User: A glutamate in a proline-rich loop stands out at this site on the Meiothermus cytochrome b6-f complex iron-sulfur subunit. What does a minibinder need to fit there?

Target sequence: MNRRDAHKALLAGAIGLAVGAPARAQPRPVRVVELDRLAQVGAEAGFSFAGERAFLLRVAPPEAPSPRVQRLGGVYLVAYSRTCPHAGCTVPLPDQRGLIECGCHGSRFRPDGSLLQGPAPTDLRAIRLELCDGVVWAVAWLEG

Starting binder: GPFNYDKDFDFSQLTSPRSHGYLLWYISEETARRLMNNPRFRRLLRENPEFRELFRERFPGVQ

Modelled complex:
Amino acid sequence: MNRRDAHKALLAGAIGLAVGAPARAQPRPVRVVELDRLAQVGAEAGFSFAGERAFLLRVAPPEAPSPRVQRLGGVYLVAYSRTCPHAGCTVPLPDQRGLIECGCHGSRFRPDGSLLQGPAPTDLRAIRLELCDGVVWAVAWLEG
Amino acid sequence: GPFNYDKDFDFSQLTSPRSHGYLLWYISEETARRLMNNPRFRRLLRENPEFRELFRERFPGVQ
């Protein structure tokens, strides 16, 4: 074992630095809840996703396919960020009517997080879910 | 095809007032009118006064 050879190896490794744009940030998958814990319509789970407070809700089956409603393991789920897209306030959980009202400026959202009334300019940002070995995971922002 | 609440939904899954409110956002007014003739749905309305009120607020033209 030669100390000089160890130093040469370290220098050779350092010379190989690549310069490039950072990889596009991807949210880390987050374990949310076991599917069997969502036993009935209205069952819910709070979690954090991509640094934002988030909410998962088991909903009644939609009459027609909805891009915000995801069918996993025979049940229908919605998940979204609780960050209001108007000014970034955290919205509360849905009330008894199933409505979400932002406490800062009064934007209102449906149980699937879709915009009902401004001033928010868009829906609450939806989260794509996956089911793996009986566990629901939040894996990406849902496009569409 | 589309999900048919008259035929395929088990209303016994709706065990709380909040779950009743969630249902009302996932049915159309047309389906709401049909459900007024569904015996299981009528039972749900009869047994849950708060749900009846939510139904009327959500679908004021349906009676």

Model: That glutamate is target Glu63, and the site extends to the loops bearing target Val41 and Arg97. All structures and effects described here are computed predictions, not measurements. Each candidate mutates the template, meaning the best binder so far.

User: What happens with tyrosine 22 to phenylalanine plus serine 28 to threonine?

Model: Binder Tyr22, in the first helix, lies against target Gly42, Leu57, Pro94, Gly98 and Pro111, while binder Ser28, in the following loop, hydrogen-bonds to target Glu63. Predicted binding is essentially unchanged, and the template stays. Phenylalanine keeps the ring contacts and threonine the hydrogen bonds, so both seem to preserve the useful chemistry.

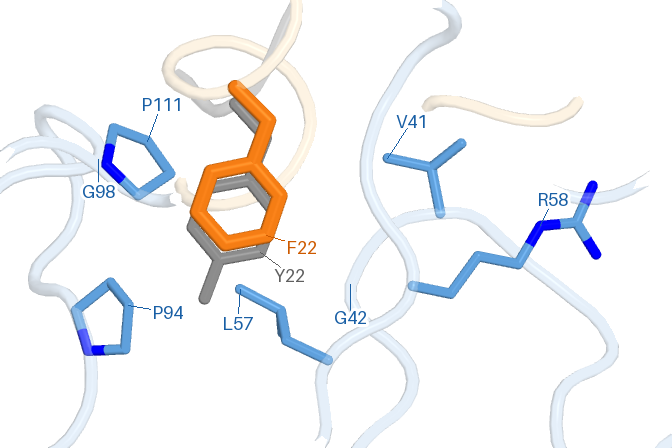
Tyrosine 22 to phenylalanine, with the old side chain gray, the new one orange, and target residues including Leu57, Pro94 and Pro111 blue. Each close-up shows one of several predicted models, with close polar atoms joined by dashes; only those that persist from model to model count as bonds in the text.

User: And proline 2 to glycine?

Model: Binder Pro2, in the opening loop, only grazes target Glu63. Predicted binding is stronger, and this candidate becomes the template. Glycine makes no more contact, but binder Thr15, Tyr22 and Leu23 gain packing against target Gln40, Val41 and Ala60, respectively. Removing proline's backbone constraint may let the binder settle better.

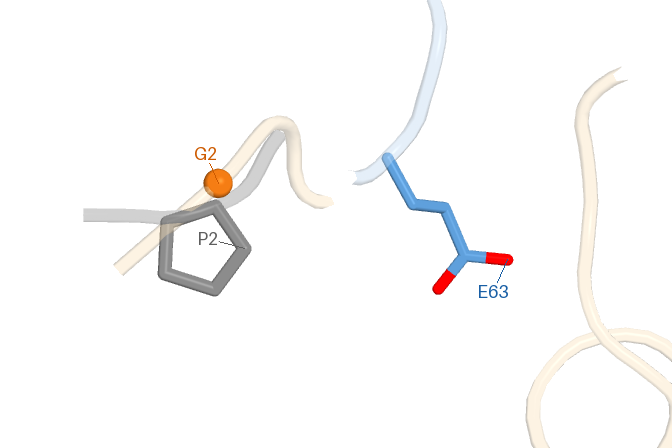
Proline 2 to glycine near target Glu63.

User: What about serine 28 to glutamine?

Model: Binder Ser28 bonds to target Glu63 through both backbone and side chain. The mutation is predicted to impair binding. Glutamine rests against the glutamate but keeps only the backbone bond, suggesting that a short hydroxyl side chain suits this carboxylate better.

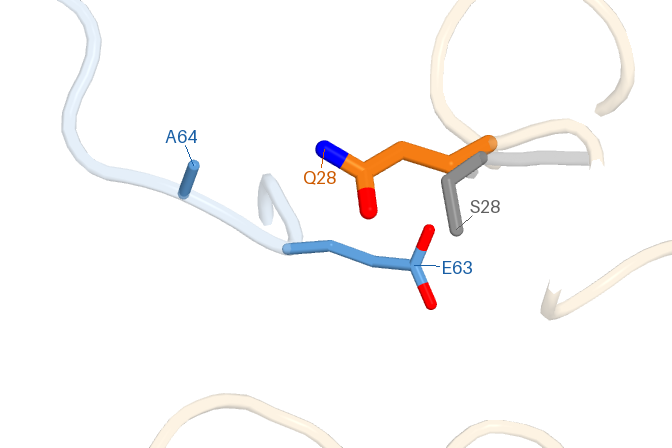
Serine 28 to glutamine beside target Glu63 and Ala64.

User: Phenylalanine 9 to threonine, with glutamate 53 to tyrosine?

Model: Binder Phe9, in the opening loop, leans on target Pro61; binder Glu53, in the fourth helix, has no lasting contact. The predicted loss is large. The binder cannot be placed reliably, so new contacts are unknown. Losing the ring against proline is a plausible cause, though either mutation could contribute.

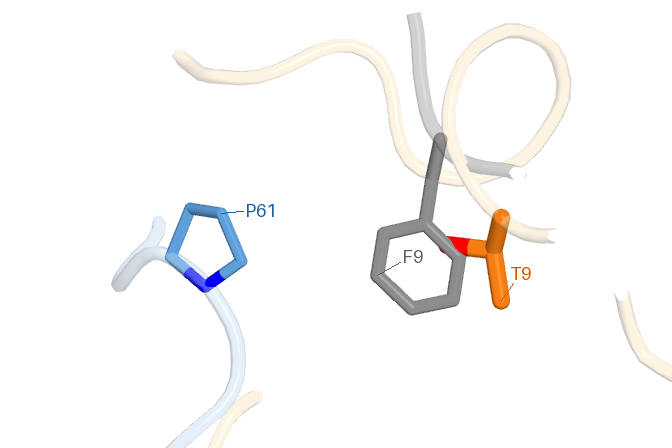
Phenylalanine 9 to threonine near target Pro61.

User: How about isoleucine 27 to lysine and serine 28 to arginine?

Model: Binder Ile27 just brushes target Glu63, the hydrogen-bond partner of binder Ser28. Predicted binding is much weaker. No dependable arrangement emerges to explain why, but nearby positive charge appears insufficient to replace the serine's fit with the glutamate.

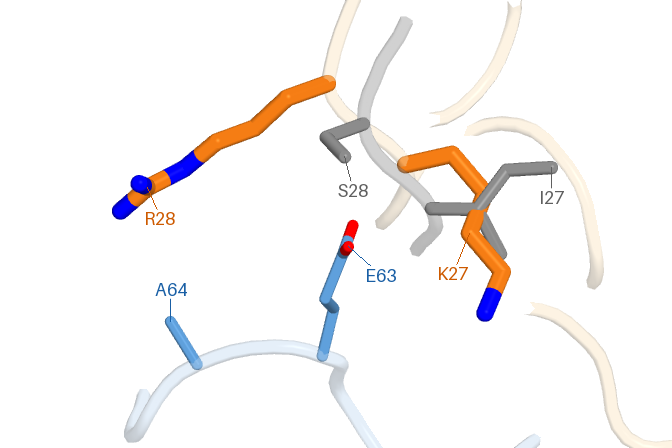
Isoleucine 27 to lysine and serine 28 to arginine near target Glu63 and Ala64.

User: What does glycine 2 to tyrosine do?

Model: Binder Gly2 hardly reaches target Glu63. Predicted binding is about the same, so glycine stays. Tyrosine adds contacts with target Glu63, Ala64 and Pro65 to no evident benefit, suggesting that the earlier gain comes from losing proline more than from having glycine.

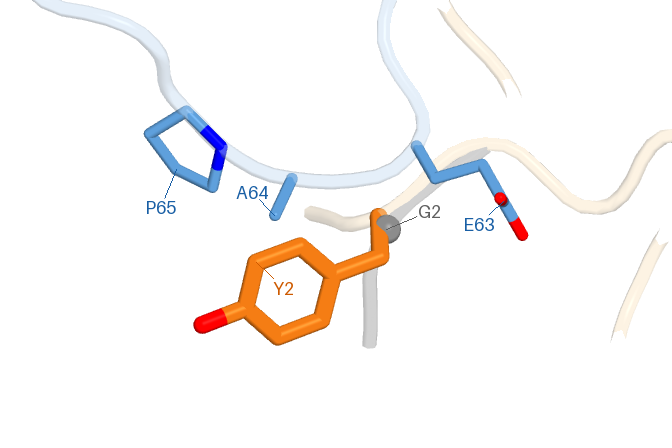
Glycine 2 to tyrosine beside target Glu63, Ala64 and Pro65.

User: And phenylalanine 3 to leucine?

Model: Binder Phe3 sits against target Pro61 and shares a backbone hydrogen bond with target Glu63. Predicted binding is reduced. The binder's placement becomes uncertain, but since leucine is also hydrophobic, the flat aromatic face may be what suits the proline.

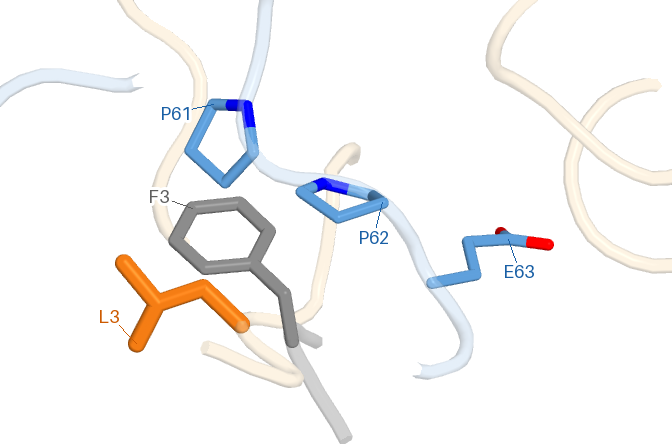
Phenylalanine 3 to leucine near target Pro61, Pro62 and Glu63.

User: Tyrosine 26 to tryptophan, together with isoleucine 27 to histidine?

Model: Binder Tyr26 ends the first helix, touching target Val59, Ala60, Pro62 and Pro111 and bonding to the backbones of target Glu63 and Asp112. Binder Ile27 skims that glutamate. The pair gives a predicted loss. Tryptophan reaches target Val69 but loses both hydrogen bonds, and histidine has no stable contact. The larger ring may fit poorly, although its effect is not isolated.

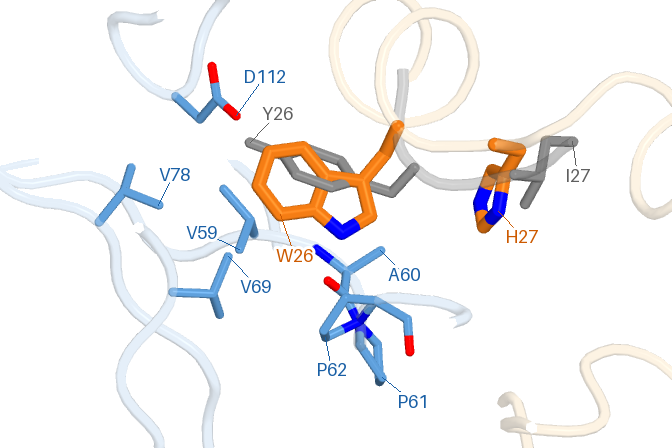
Tyrosine 26 to tryptophan and isoleucine 27 to histidine, with target Val59, Pro62, Val69 and Asp112.

User: What about arginine 18 to leucine?

Model: Binder Arg18, in the first helix, forms a salt bridge with target Glu44 and a hydrogen bond to the backbone of target Pro94. Predicted binding is weaker. Leucine merely touches target Gln96, and its inability to make either polar interaction probably explains the loss.

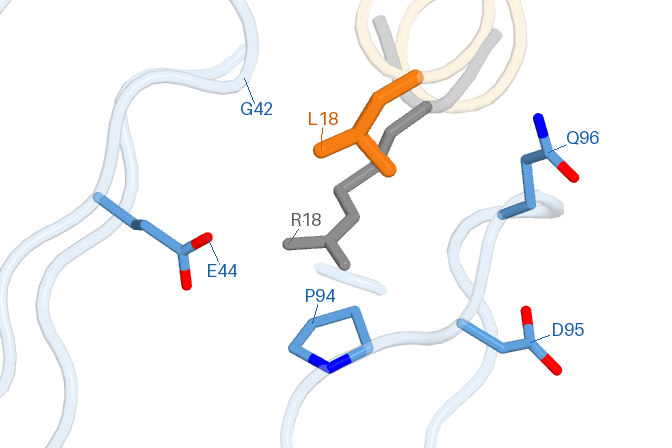
Arginine 18 to leucine near target Glu44, Pro94 and Gln96.

User: Histidine 20 to phenylalanine, with tyrosine 26 to alanine?

Model: Binder His20, in the first helix, has no steady partner, whereas binder Tyr26 has its broad contacts around target Val59 and Pro62. Predicted binding is improved, and both mutations enter the template. Phenylalanine also lacks a partner, and alanine scarcely meets target Glu63. However, binder Phe9 gains packing on target Val41, and binder Gln13 bonds to that valine's backbone. A smaller residue 26 may let the binder reseat, but the credit cannot be divided between the mutations.

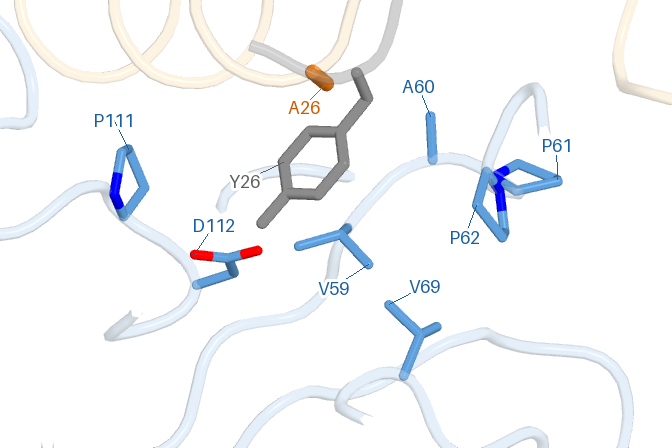
Tyrosine 26 to alanine among target Val59, Ala60, Pro62 and Asp112.

User: How do glutamine 13 to asparagine and leucine 54 to threonine fare?

Model: Binder Gln13, in the opening loop, contacts target Gln40 and Val41 and makes that backbone bond. Binder Leu54, in the fourth helix, rests on target Arg97. Predicted binding is greatly reduced. Threonine still meets the arginine, but asparagine loses the valine and barely reaches target Gln40. Being one carbon shorter may be the problem, though threonine could share the blame.

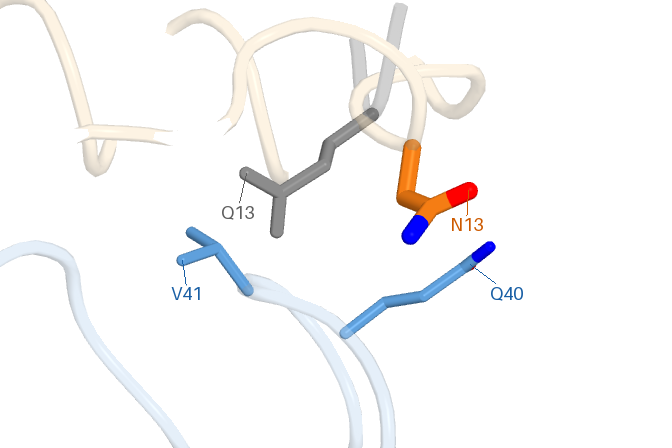
Glutamine 13 to asparagine beside target Gln40 and Val41.

User: Arginine 18 to tyrosine and glycine 21 to tyrosine?

Model: Binder Arg18 now engages target Glu44 and Pro94 through Gln96; binder Gly21, a helical turn away, grazes target Arg97. This candidate is predicted to impair binding. The tyrosines lie against target Gln96 and Arg97, respectively, which apparently fails to make up for the lost salt bridge and hydrogen bonds.

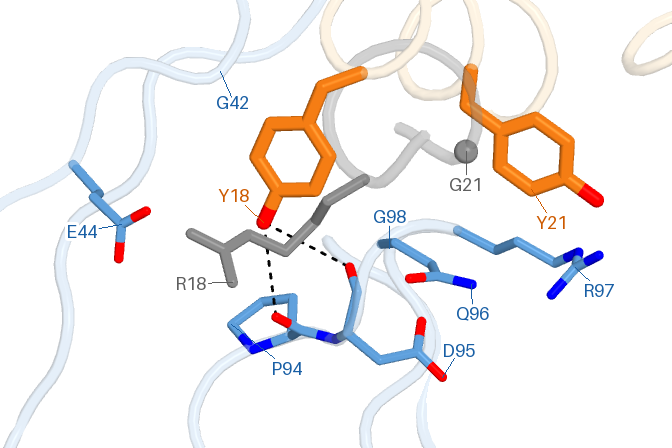
Arginine 18 to tyrosine and glycine 21 to tyrosine, with target Glu44, Gln96 and Arg97.

User: And aspartate 6 to asparagine?

Model: Binder Asp6, in the opening loop, makes no consistent target contact. Predicted binding is practically unchanged, and the template stays. Asparagine makes none either, so this charge seems to matter little.

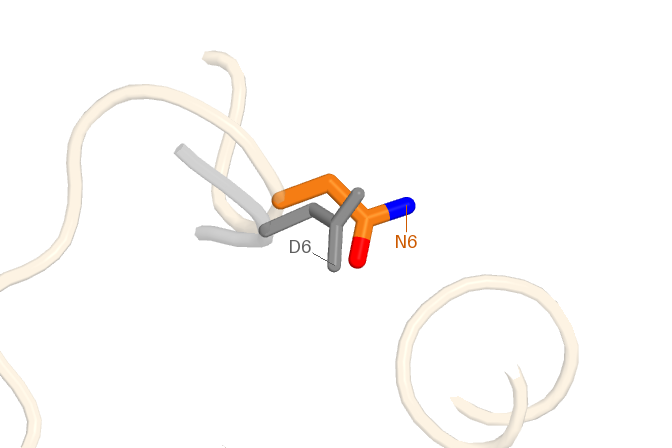
Aspartate 6 to asparagine, with no target residue close enough to show.

User: What about glycine 21 to serine with methionine 36 to arginine?

Model: Binder Gly21 has only its faint contact with target Arg97, and binder Met36, in the second helix, has no regular partner. There is a predicted gain, and both mutations join the template. Serine packs against target Arg97 and bonds to the backbone of target Gln96, while binder Trp25 gains a bond to the backbone of target Arg97. Binder Arg36 finds no partner, so the small polar serine is the likelier contributor, though it is not tested alone.

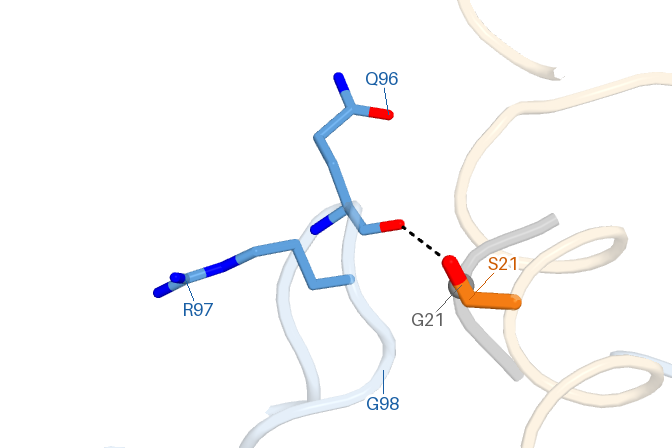
Glycine 21 to serine beside target Gln96, Arg97 and Gly98.

User: Tyrosine 5 to leucine, plus threonine 31 to tyrosine?

Model: Binder Tyr5, in the opening loop, touches target Pro61 and Glu63 and bonds to the proline's backbone. Binder Thr31, in the second helix, hydrogen-bonds to the same glutamate. Predicted binding is far weaker. Leucine loses steady contact, and the new tyrosine only brushes the glutamate. Losing two well-placed hydroxyls is a likely reason.

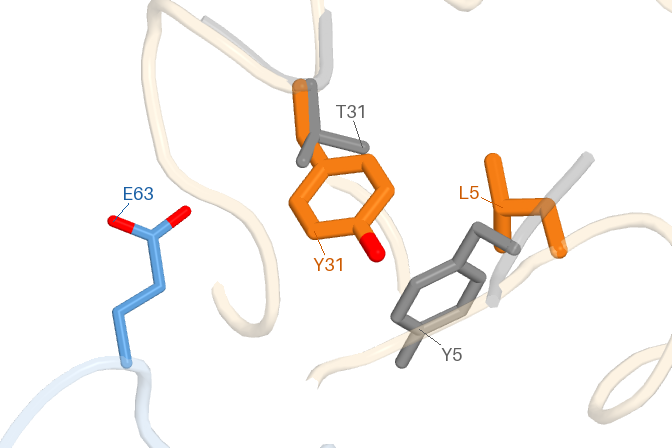
Tyrosine 5 to leucine and threonine 31 to tyrosine near target Glu63, with the old binder overlaid on the new pose.

User: Phenylalanine 3 to tyrosine and phenylalanine 9 to aspartate?

Model: Both binder rings meet target Pro61, and binder Phe9 also covers target Val41. The result is a predicted loss. Tyrosine keeps its proline contact, but aspartate holds none, and binder Gln13 loses the valine. A small charged residue probably suits this nonpolar patch poorly.

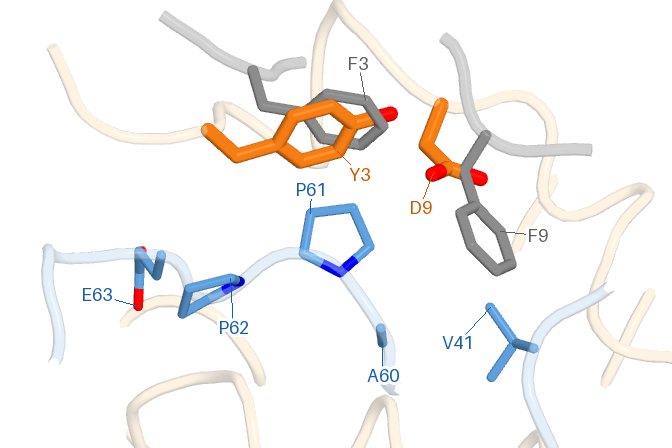
Phenylalanine 3 to tyrosine and phenylalanine 9 to aspartate near target Val41 and Pro61.

User: What follows from alanine 26 to tryptophan and threonine 31 to arginine?

Model: In this template, binder Ala26 touches target Ala60 and shares a backbone bond with target Glu63, which binder Thr31 also holds. Predicted binding is sharply reduced. Tryptophan contacts target Val59, Pro62, Val69, Pro111 and Asp112, and arginine forms a salt bridge with target Glu63. Yet residue 26 loses its backbone bond, as does the pairing of binder Gln13 with target Val41. The added bulk may displace the binder.

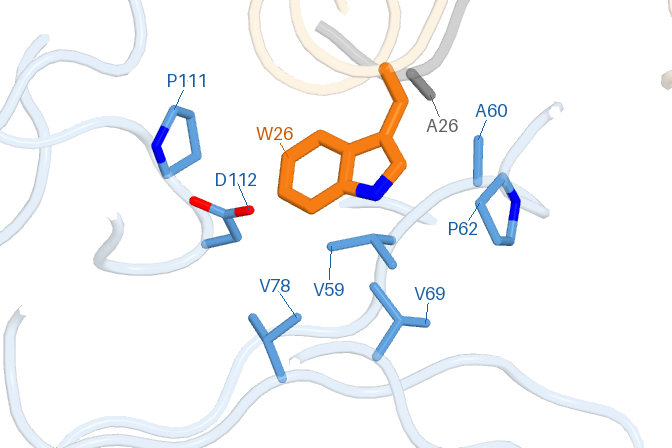
Alanine 26 to tryptophan among target Val59, Pro62, Val69, Pro111 and Asp112.

User: Glycine 2 to tyrosine, with alanine 26 to glycine?

Model: Binder Gly2 now lacks a stable contact, and binder Ala26 meets target Ala60 and Glu63. Predicted binding is weaker. Tyrosine finds no partner, and the new glycine loses alanine's packing and backbone bond. Since tyrosine 2 is neutral in an earlier template, the missing methyl group is the likelier cause, perhaps also because glycine favors helices less.

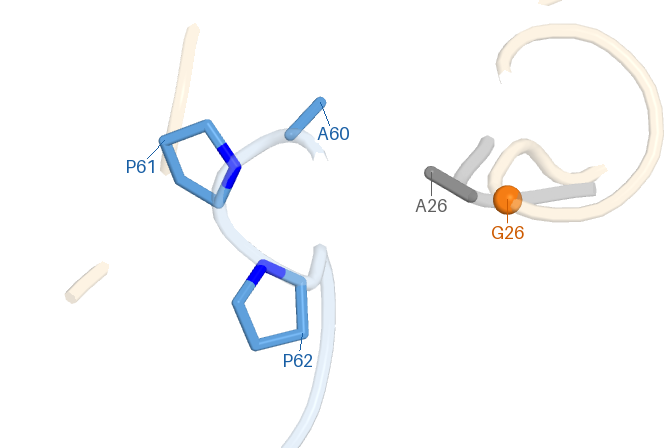
Alanine 26 to glycine near target Ala60, Pro61 and Pro62.

User: And proline 17 to tyrosine with arginine 18 to leucine?

Model: Binder Pro17, early in the first helix, rests on target Gln96, while binder Arg18 engages target Glu44, Pro94 and Asp95. The pair is predicted to impair binding severely. Both replacements touch target Gln96, but the salt bridge and hydrogen bond disappear. That echoes the leucine mutation alone, and replacing proline may add to the cost.

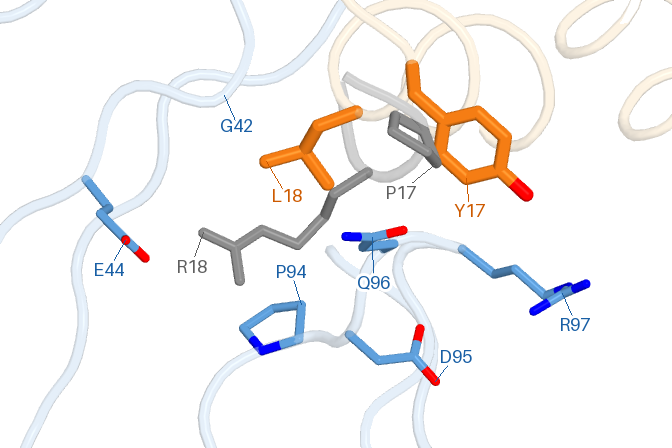
Proline 17 to tyrosine and arginine 18 to leucine near target Glu44, Pro94 and Gln96.

User: Which design comes out best overall?

Model: It is the template carrying proline 2 to glycine, histidine 20 to phenylalanine, glycine 21 to serine, tyrosine 26 to alanine and methionine 36 to arginine. Its predicted binding is much stronger than the starting binder's, and its interface is modelled with confidence.

Final binder: GGFNYDKDFDFSQLTSPRSFSYLLWAISEETARRLRNNPRFRRLLRENPEFRELFRERFPGVQ

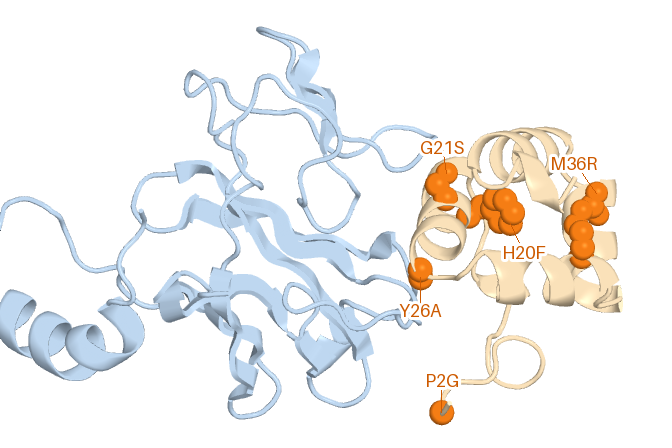
The whole final complex, with the target pale blue, the binder pale orange and side chains that differ from the start as orange spheres.

User: So what does this target want from a binder?

Model: The predictions favor aromatic rings at binder positions 3, 5 and 9 around target Pro61, and short hydroxyl side chains at binder positions 28 and 31 for target Glu63. They also favor binder Gln13 reaching the backbone of target Val41, and binder Arg18 pairing with target Glu44. Tyrosine or phenylalanine at binder position 22 covers the patch around target Leu57 and Pro94. Binder Trp25 lies against target Leu99, Arg110 and Pro111, though no candidate tests it.

Within the binder, the predictions lean toward serine at 21 and alanine at 26, both on evidence from paired mutations. They disfavor proline at 2, replacing the rings of the opening loop with nonaromatic residues, shortening Gln13 and removing Arg18. Candidates with tryptophan or glycine at 26, or long side chains at 28 or 31, also show weaker predicted binding, even when they add contacts.